The site on this target, a thioesterase domain-containing protein, poses a mixed chemical problem. A binder has to cover a largely nonpolar surface formed by helices and neighbouring loops, while accommodating lysines and arginines that are costly to strip of water. The starting design is a 63-residue minibinder that meets the site mainly with two strands and a helix. Every structure and binding effect described here is a computational prediction, not a measurement.

Target sequence: MSDKLRIAKQFIAALPYSGALGMELQELDGGVAVIDMPYDERLIGDPRTGVLHGGAVSALMDTCCGAAVMSHPSNPGGTATIDLRIEYLRAAVPGQRITARAECYHVTRNVAFVRATAQDEEDGSPVATATGSFTVEGKR

Starting binder: HRRRRRLHVEKIEAYVDDDGNTVFVVYLKDDDGNDYVEEIYANYDDHYYYSYWGVLDYILYLL

Predicted complex (target, then binder):
Amino acid sequence: MSDKLRIAKQFIAALPYSGALGMELQELDGGVAVIDMPYDERLIGDPRTGVLHGGAVSALMDTCCGAAVMSHPSNPGGTATIDLRIEYLRAAVPGQRITARAECYHVTRNVAFVRATAQDEEDGSPVATATGSFTVEGKR
Amino acid sequence: HRRRRRLHVEKIEAYVDDDGNTVFVVYLKDDDGNDYVEEIYANYDDHYYYSYWGVLDYILYLL
């Protein structure tokens, strides 16, 4: 495991909100990030079915996109979300981990562009997809 | 940029202080085995997501 990945894993785990959701960074390199999180009954959106709230999925995707920007070789520093458009394609299967994969695919002077998917443990279409933009902050 | 000595990040923890600030505690070790601890205050304000990523950027800069 690279030193950068090891450090970023600990950082994600230490952040209050991502730590509370149990987010675990799995990959961080070349503008790509992979983060997963466990199913948590406290995050159920529909008590009748156990289906996870869409807001948990969006939080995971936003964090993963930010991590992808941080890993991009053209990004000189920190970042923040400008916008993120998420399409929720289907309910995630209750009880399964959700994995987000994000790619920062273009960096300009001021803006980094990202795309991402969120998947449960099923084969087939993603639970959600996203596109968005993030700030490009200079080195201090 | 320049490095005078190599520091290795051993562990990162965080807590929320009495004023509501998120404080990152970074445990560091140099090549001679000396231990260092650095506390980094992050803006807790929810409008400043970039302040958290800025903390990661700073930690990576220490390397």

## Step 1: W53S + L60A

Variant W53S + L60A is predicted to behave as a severely compromised binder. In the starting helix, Trp53 lies against target Phe11, Ile12, Thr63, Gly66, Ala67, Met70 and Thr79, while Leu60 meets target Lys4 and Ile7. With both side chains shortened, no reliable binding pose emerges. Lost nonpolar surface is the likely cause, though neither replacement can be blamed alone. The starting design remains the running best.

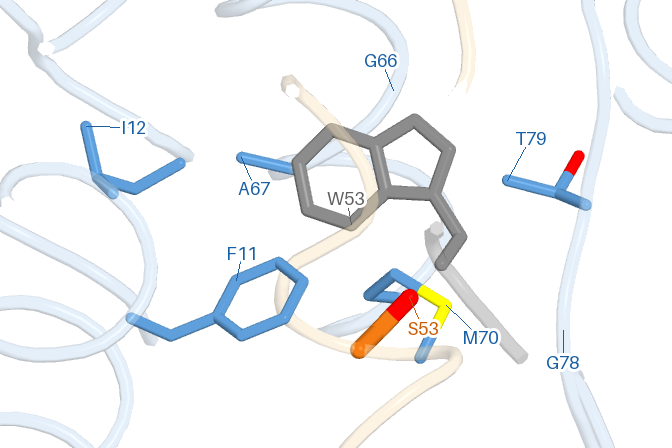
W53S is laid onto the earlier design's pose, with the old side chain gray, the new one orange and target residues, including Phe11 and Met70, blue. In every panel, a dashed line is a polar contact in that particular model; the text counts only contacts that most of the models share.

## Step 2: H47Y

Relative to the running best, H47Y gives an equivalent predicted binder. Neither histidine nor tyrosine at this binder loop position keeps a steady contact with the target, which probably explains the indifference. His47 stays.

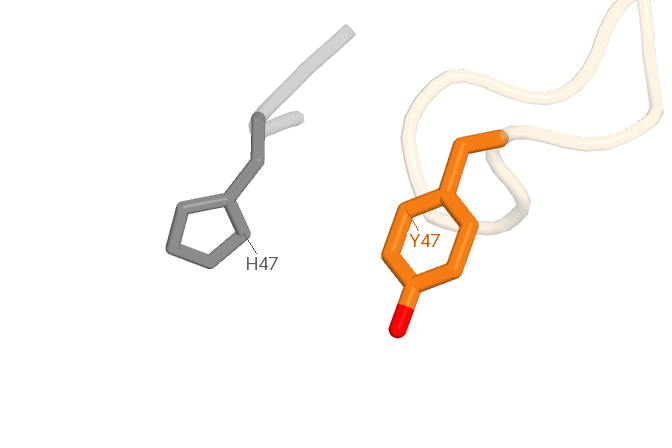
H47Y is shown with the old binder laid onto the new pose and no target residue near enough to draw.

## Step 3: F24W + W53L

The F24W + W53L variant is expected to lose much of its affinity. Phe24, on the binder's second strand, normally rests on target Phe11 and Leu15. The pair enlarges that ring while shrinking binder Trp53, which shares target Phe11, and the binder can no longer be placed with confidence. This step cannot separate the two effects, and neither replacement is kept.

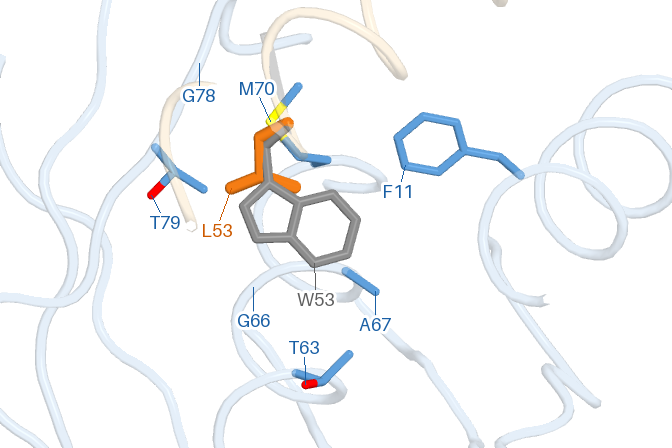
W53L is shown among target residues including Phe11, Thr63, Met70 and Thr79.

## Step 4: I59W

In the prediction, I59W appears to compromise binding severely. Ile59 of the binder helix only grazes target Ile7 and Phe11, yet tryptophan here leaves no dependable pose. A light contact need not mean spare room: the bulky indole may crowd the interface or the binder's own core. Ile59 is retained.

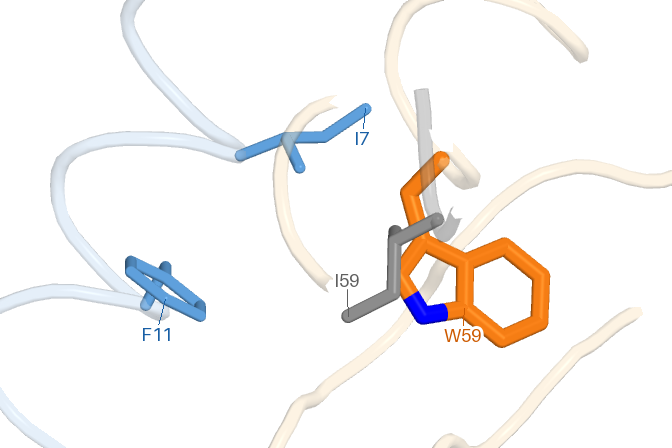
I59W is shown beside target Ile7 and Phe11.

## Step 5: F24W + Y50L

Relative to the running best, F24W + Y50L makes the modelled interaction neither clearly stronger nor weaker. Binder Trp24 covers target Phe11 and Leu15 as phenylalanine does. In the binder loop, Tyr50's contact with target Ala80 gives way to Leu50 brushing target Arg140.

The pose also shifts. The backbone hydrogen bond to target Gln10 passes from binder Ile12 to Val9, and contact with target Ala14 passes from binder Ala14 to Ile12. Binder Ser51 gains a hydrogen bond to target Glu137, while binder Thr22 leaves target Pro16. Gains and losses seem to cancel, and the pair is not adopted.

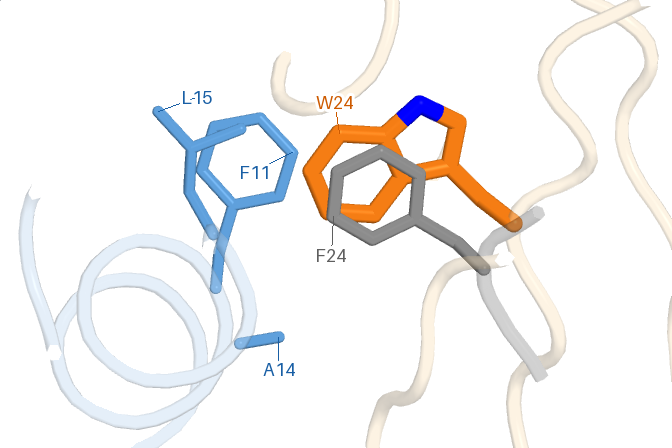
F24W is shown with target Phe11, Ala14 and Leu15.

## Step 6: W53L

Within the binder, W53L greatly decreases predicted affinity. Tryptophan's broad contact, reaching target Phe11, Met70 and Thr79 among others, gives way to an uncertain pose. Leucine is also hydrophobic, so the size and flat shape of the indole probably matter. This replacement alone is enough to account for step 3, and Trp53 stays.

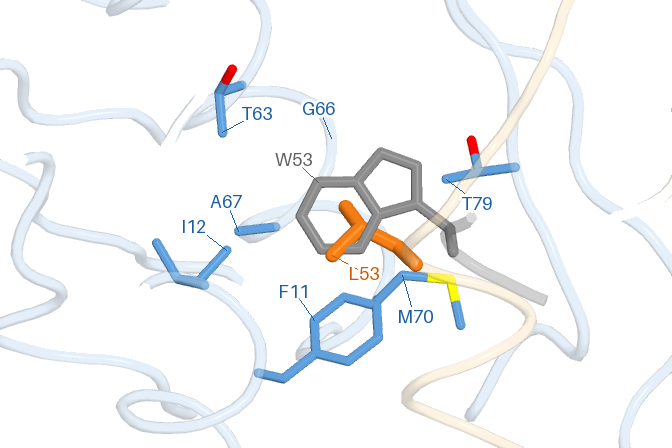
W53L is shown with target residues including Phe11, Ile12, Ala67 and Met70.

## Step 7: A14D + G54L

Variant A14D + G54L is modelled as a badly compromised binder. Binder Ala14 normally sits against the target's own Ala14, and binder Gly54 just reaches target Gly78. The variant has no convincing pose and is dropped. A carboxylate facing a nonpolar patch could be responsible, as could new bulk where the helix approaches a target loop.

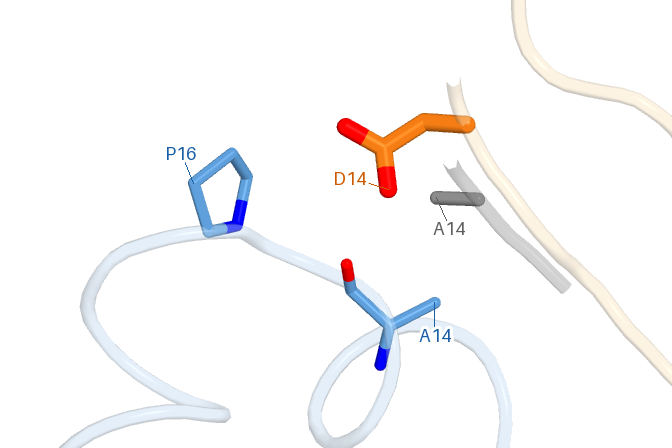
The binder's A14D is shown next to target Ala14 and Pro16.

## Step 8: I12L + E13M

Relative to the running best, I12L + E13M makes a roughly equivalent binder in the prediction. On the binder's first strand, Leu12 preserves the backbone hydrogen bond to target Gln10 and the packing against target Gln10 and Phe11. Binder Met13, like the glutamate, only skims target Ala14.

Elsewhere, binder Glu10 gains a backbone hydrogen bond to target Arg6, binder Leu63 reaches target Asp3, and binder Leu60 loses target Ile7. Leucine seems an adequate stand-in for isoleucine, but the running best is unchanged.

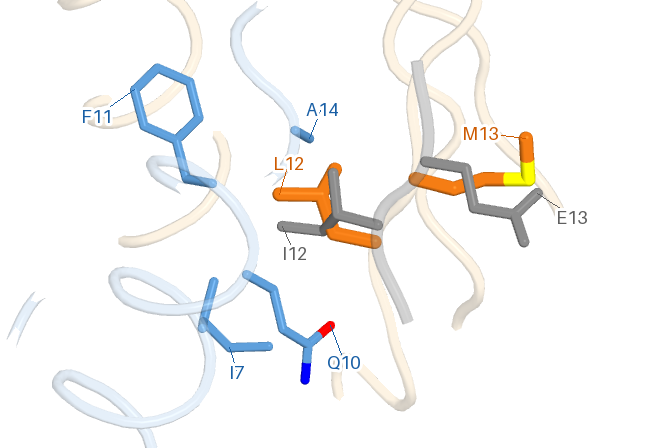
I12L + E13M is shown with target Ile7, Gln10, Phe11 and Ala14.

## Step 9: E10D + L56P

The E10D + L56P variant is predicted to lose affinity sharply. Binder Glu10 has only glancing contact with target Arg6 and Gln10, whereas binder Leu56 nestles against target Ala8, Phe11 and Met70. No trustworthy pose remains, and the pair is discarded. Proline is the likelier culprit because it removes leucine's reach and tends to distort helices, but it is not tested alone.

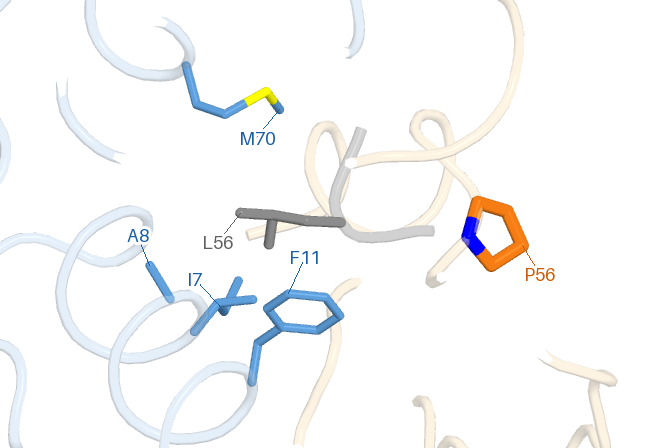
L56P is laid onto the earlier design's pose, near target Ile7, Ala8, Phe11 and Met70.

## Step 10: F24M

As computed, F24M appears to be neutral. Methionine takes over phenylalanine's contacts with target Phe11 and Leu15. Together with step 5, this suggests that binder position 24 accepts various large nonpolar side chains, aromatic or not. Phe24 remains in the running best.

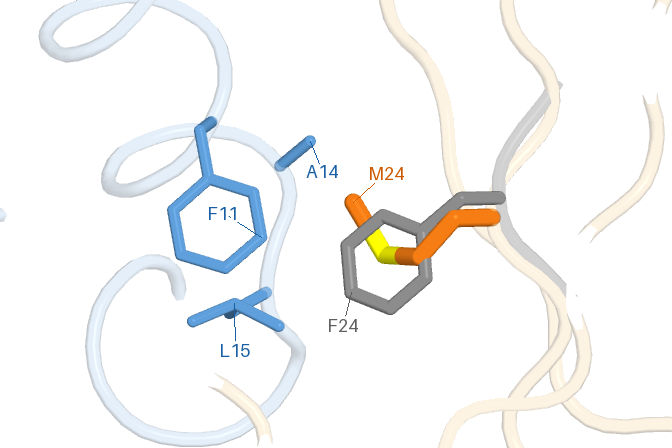
F24M is shown against target Phe11, Ala14 and Leu15.

## Step 11: K11T + W53Q

Relative to the running best, K11T + W53Q makes the predicted interaction far weaker. Binder Lys11 merely brushes target Gln10, so it has little contact to lose compared with binder Trp53. The variant finds no settled pose, plausibly because a polar amide is a poor substitute for an indole against target Phe11 and Met70. A contribution from K11T cannot be excluded, and both are dropped.

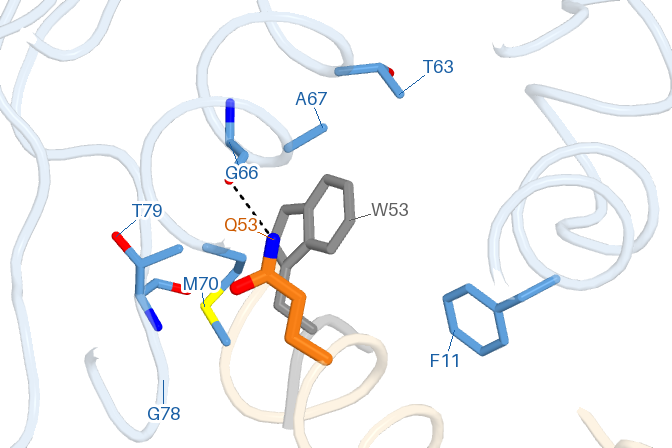
W53Q is shown with target residues including Phe11, Gly66, Ala67 and Met70.

## Step 12: K11Y + W53H

Within the binder, K11Y + W53H greatly decreases computed affinity. The same light contact with target Gln10 and extensive tryptophan packing are at stake, and again the pose is unreliable. Histidine is aromatic but smaller and more polar, so a ring alone may not suffice, although K11Y clouds that inference. Neither is carried forward.

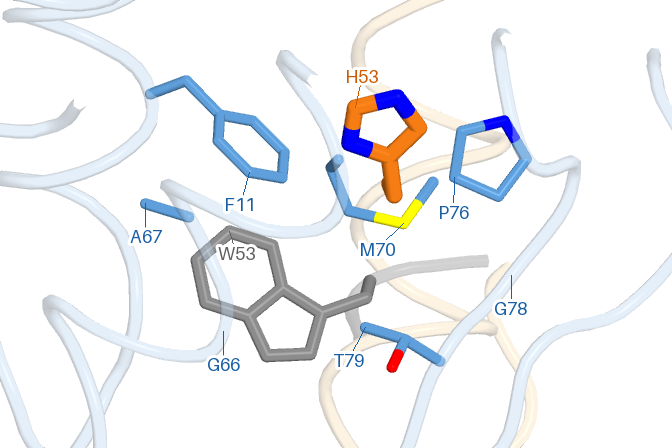
W53H is shown with target residues including Phe11, Met70, Pro76 and Thr79.

## Step 13: I12S + L63M

Variant I12S + L63M is predicted to behave as a weaker binder. Binder Ser12 keeps the backbone hydrogen bond to target Gln10 but loses isoleucine's packing against target Gln10 and Phe11. At the binder's end, Met63 retains target Ile7 and adds target Asp3. Binder Glu10 gains a backbone hydrogen bond to target Arg6, while binder Thr22 loses target Pro16.

Since leucine is tolerated at position 12, lost nonpolar packing there is a reasonable but unproven explanation. The pair is not kept.

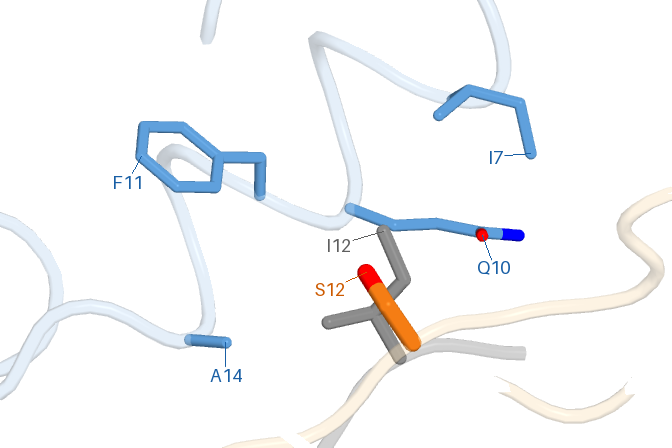
I12S is shown beside target Ile7, Gln10, Phe11 and Ala14.

## Step 14: L56E

Relative to the running best, L56E makes a far poorer predicted binder. Leucine's fit against target Ala8, Phe11 and Met70 gives way to an undetermined pose. Glutamate generally suits helices, so the probable cost is putting a charge on a nonpolar surface. Leu56 stays.

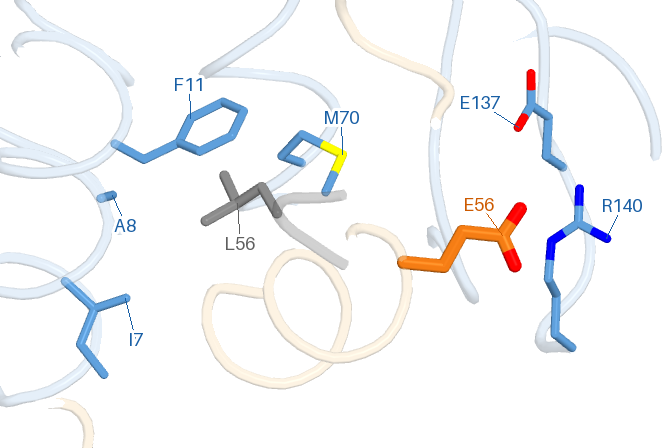
L56E is laid onto the earlier design's pose, with target residues including Ala8, Phe11 and Met70.

## Step 15: Y61D

The Y61D variant is expected to gain affinity for the target. Tyr61 of the binder helix has no lasting target contact, whereas Asp61 forms a salt bridge with target Lys139, already the partner of binder Asp57. Unlike the acid in step 14, this one meets an opposite charge without sacrificing interface packing, which likely explains the gain. Y61D becomes the running best.

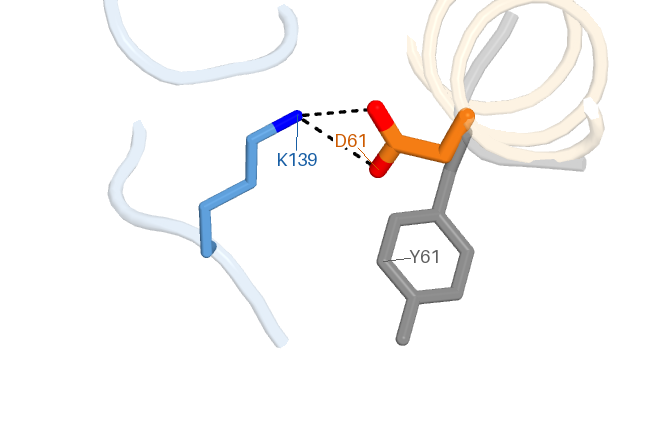
Y61D is shown with target Lys139.

## Step 16: Y48E + L63Q

In the prediction, Y48E + L63Q appears to boost binding further. Binder loop position 48 has no stable target contact before or after, and binder Gln63 rests on target Ile7 as leucine did. The contacts do not explain the gain, and neither replacement can be credited alone. Both join Y61D in the running best.

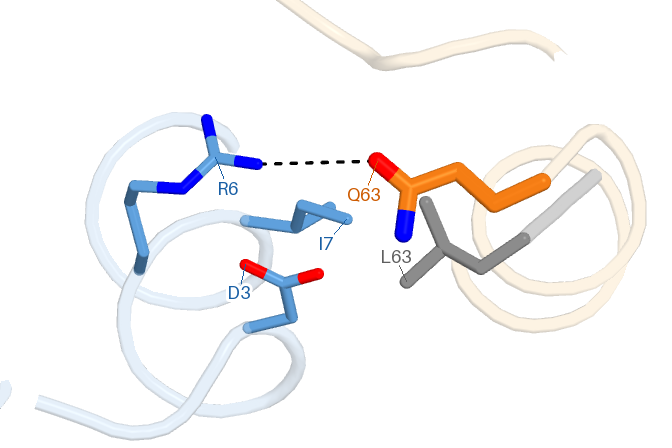
L63Q is shown near target Asp3, Arg6 and Ile7.

## Step 17: E10L

Relative to the running best, E10L leaves the modelled interaction about as strong. Binder Glu10 now makes a backbone hydrogen bond to target Gln10, whereas Leu10 only lightly touches target Arg6 and Gln10. That bond seems dispensable, but the replacement brings no advantage and is not adopted.

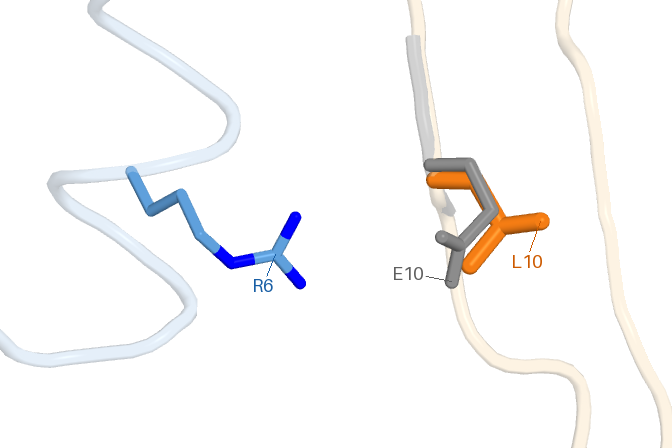
E10L is shown beside target Arg6.

## The final design and the target's preferences

The overall best carries Y48E + Y61D + L63Q. It is predicted to bind far better than the starting design, with a confidently modelled interface.

Final binder: HRRRRRLHVEKIEAYVDDDGNTVFVVYLKDDDGNDYVEEIYANYDDHEYYSYWGVLDYILDLQ

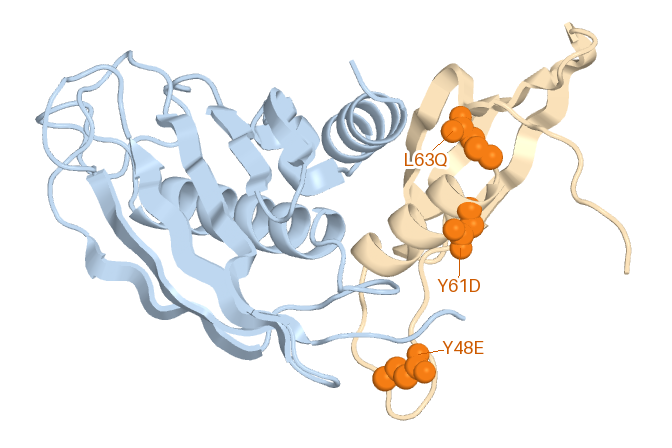
The whole final complex shows the target in pale blue and the binder in pale orange, with side chains that differ from the start as orange spheres.

The predictions favor a nonpolar core built around target Phe11 and Met70. On the binder helix, that means tryptophan at 53 and leucine at 56, supported by Tyr52, Val55, Ile59 and Leu60. On the binder strands, position 12 suits isoleucine or leucine and position 24 accepts several large nonpolar side chains, while backbone hydrogen bonds tie the first strand to target Arg6 and Gln10.

Around that core, the predictions favor acids facing the target's basic loop: binder Asp57 and Asp61 pair with target Lys139, and binder Asp45 with target Arg140. They argue against a smaller side chain at binder position 53, an acid at 56 and tryptophan's bulk at 59. On the less certain evidence of paired replacements, they also caution against proline at 56, serine at 12, and aspartate at 14 together with leucine at 54.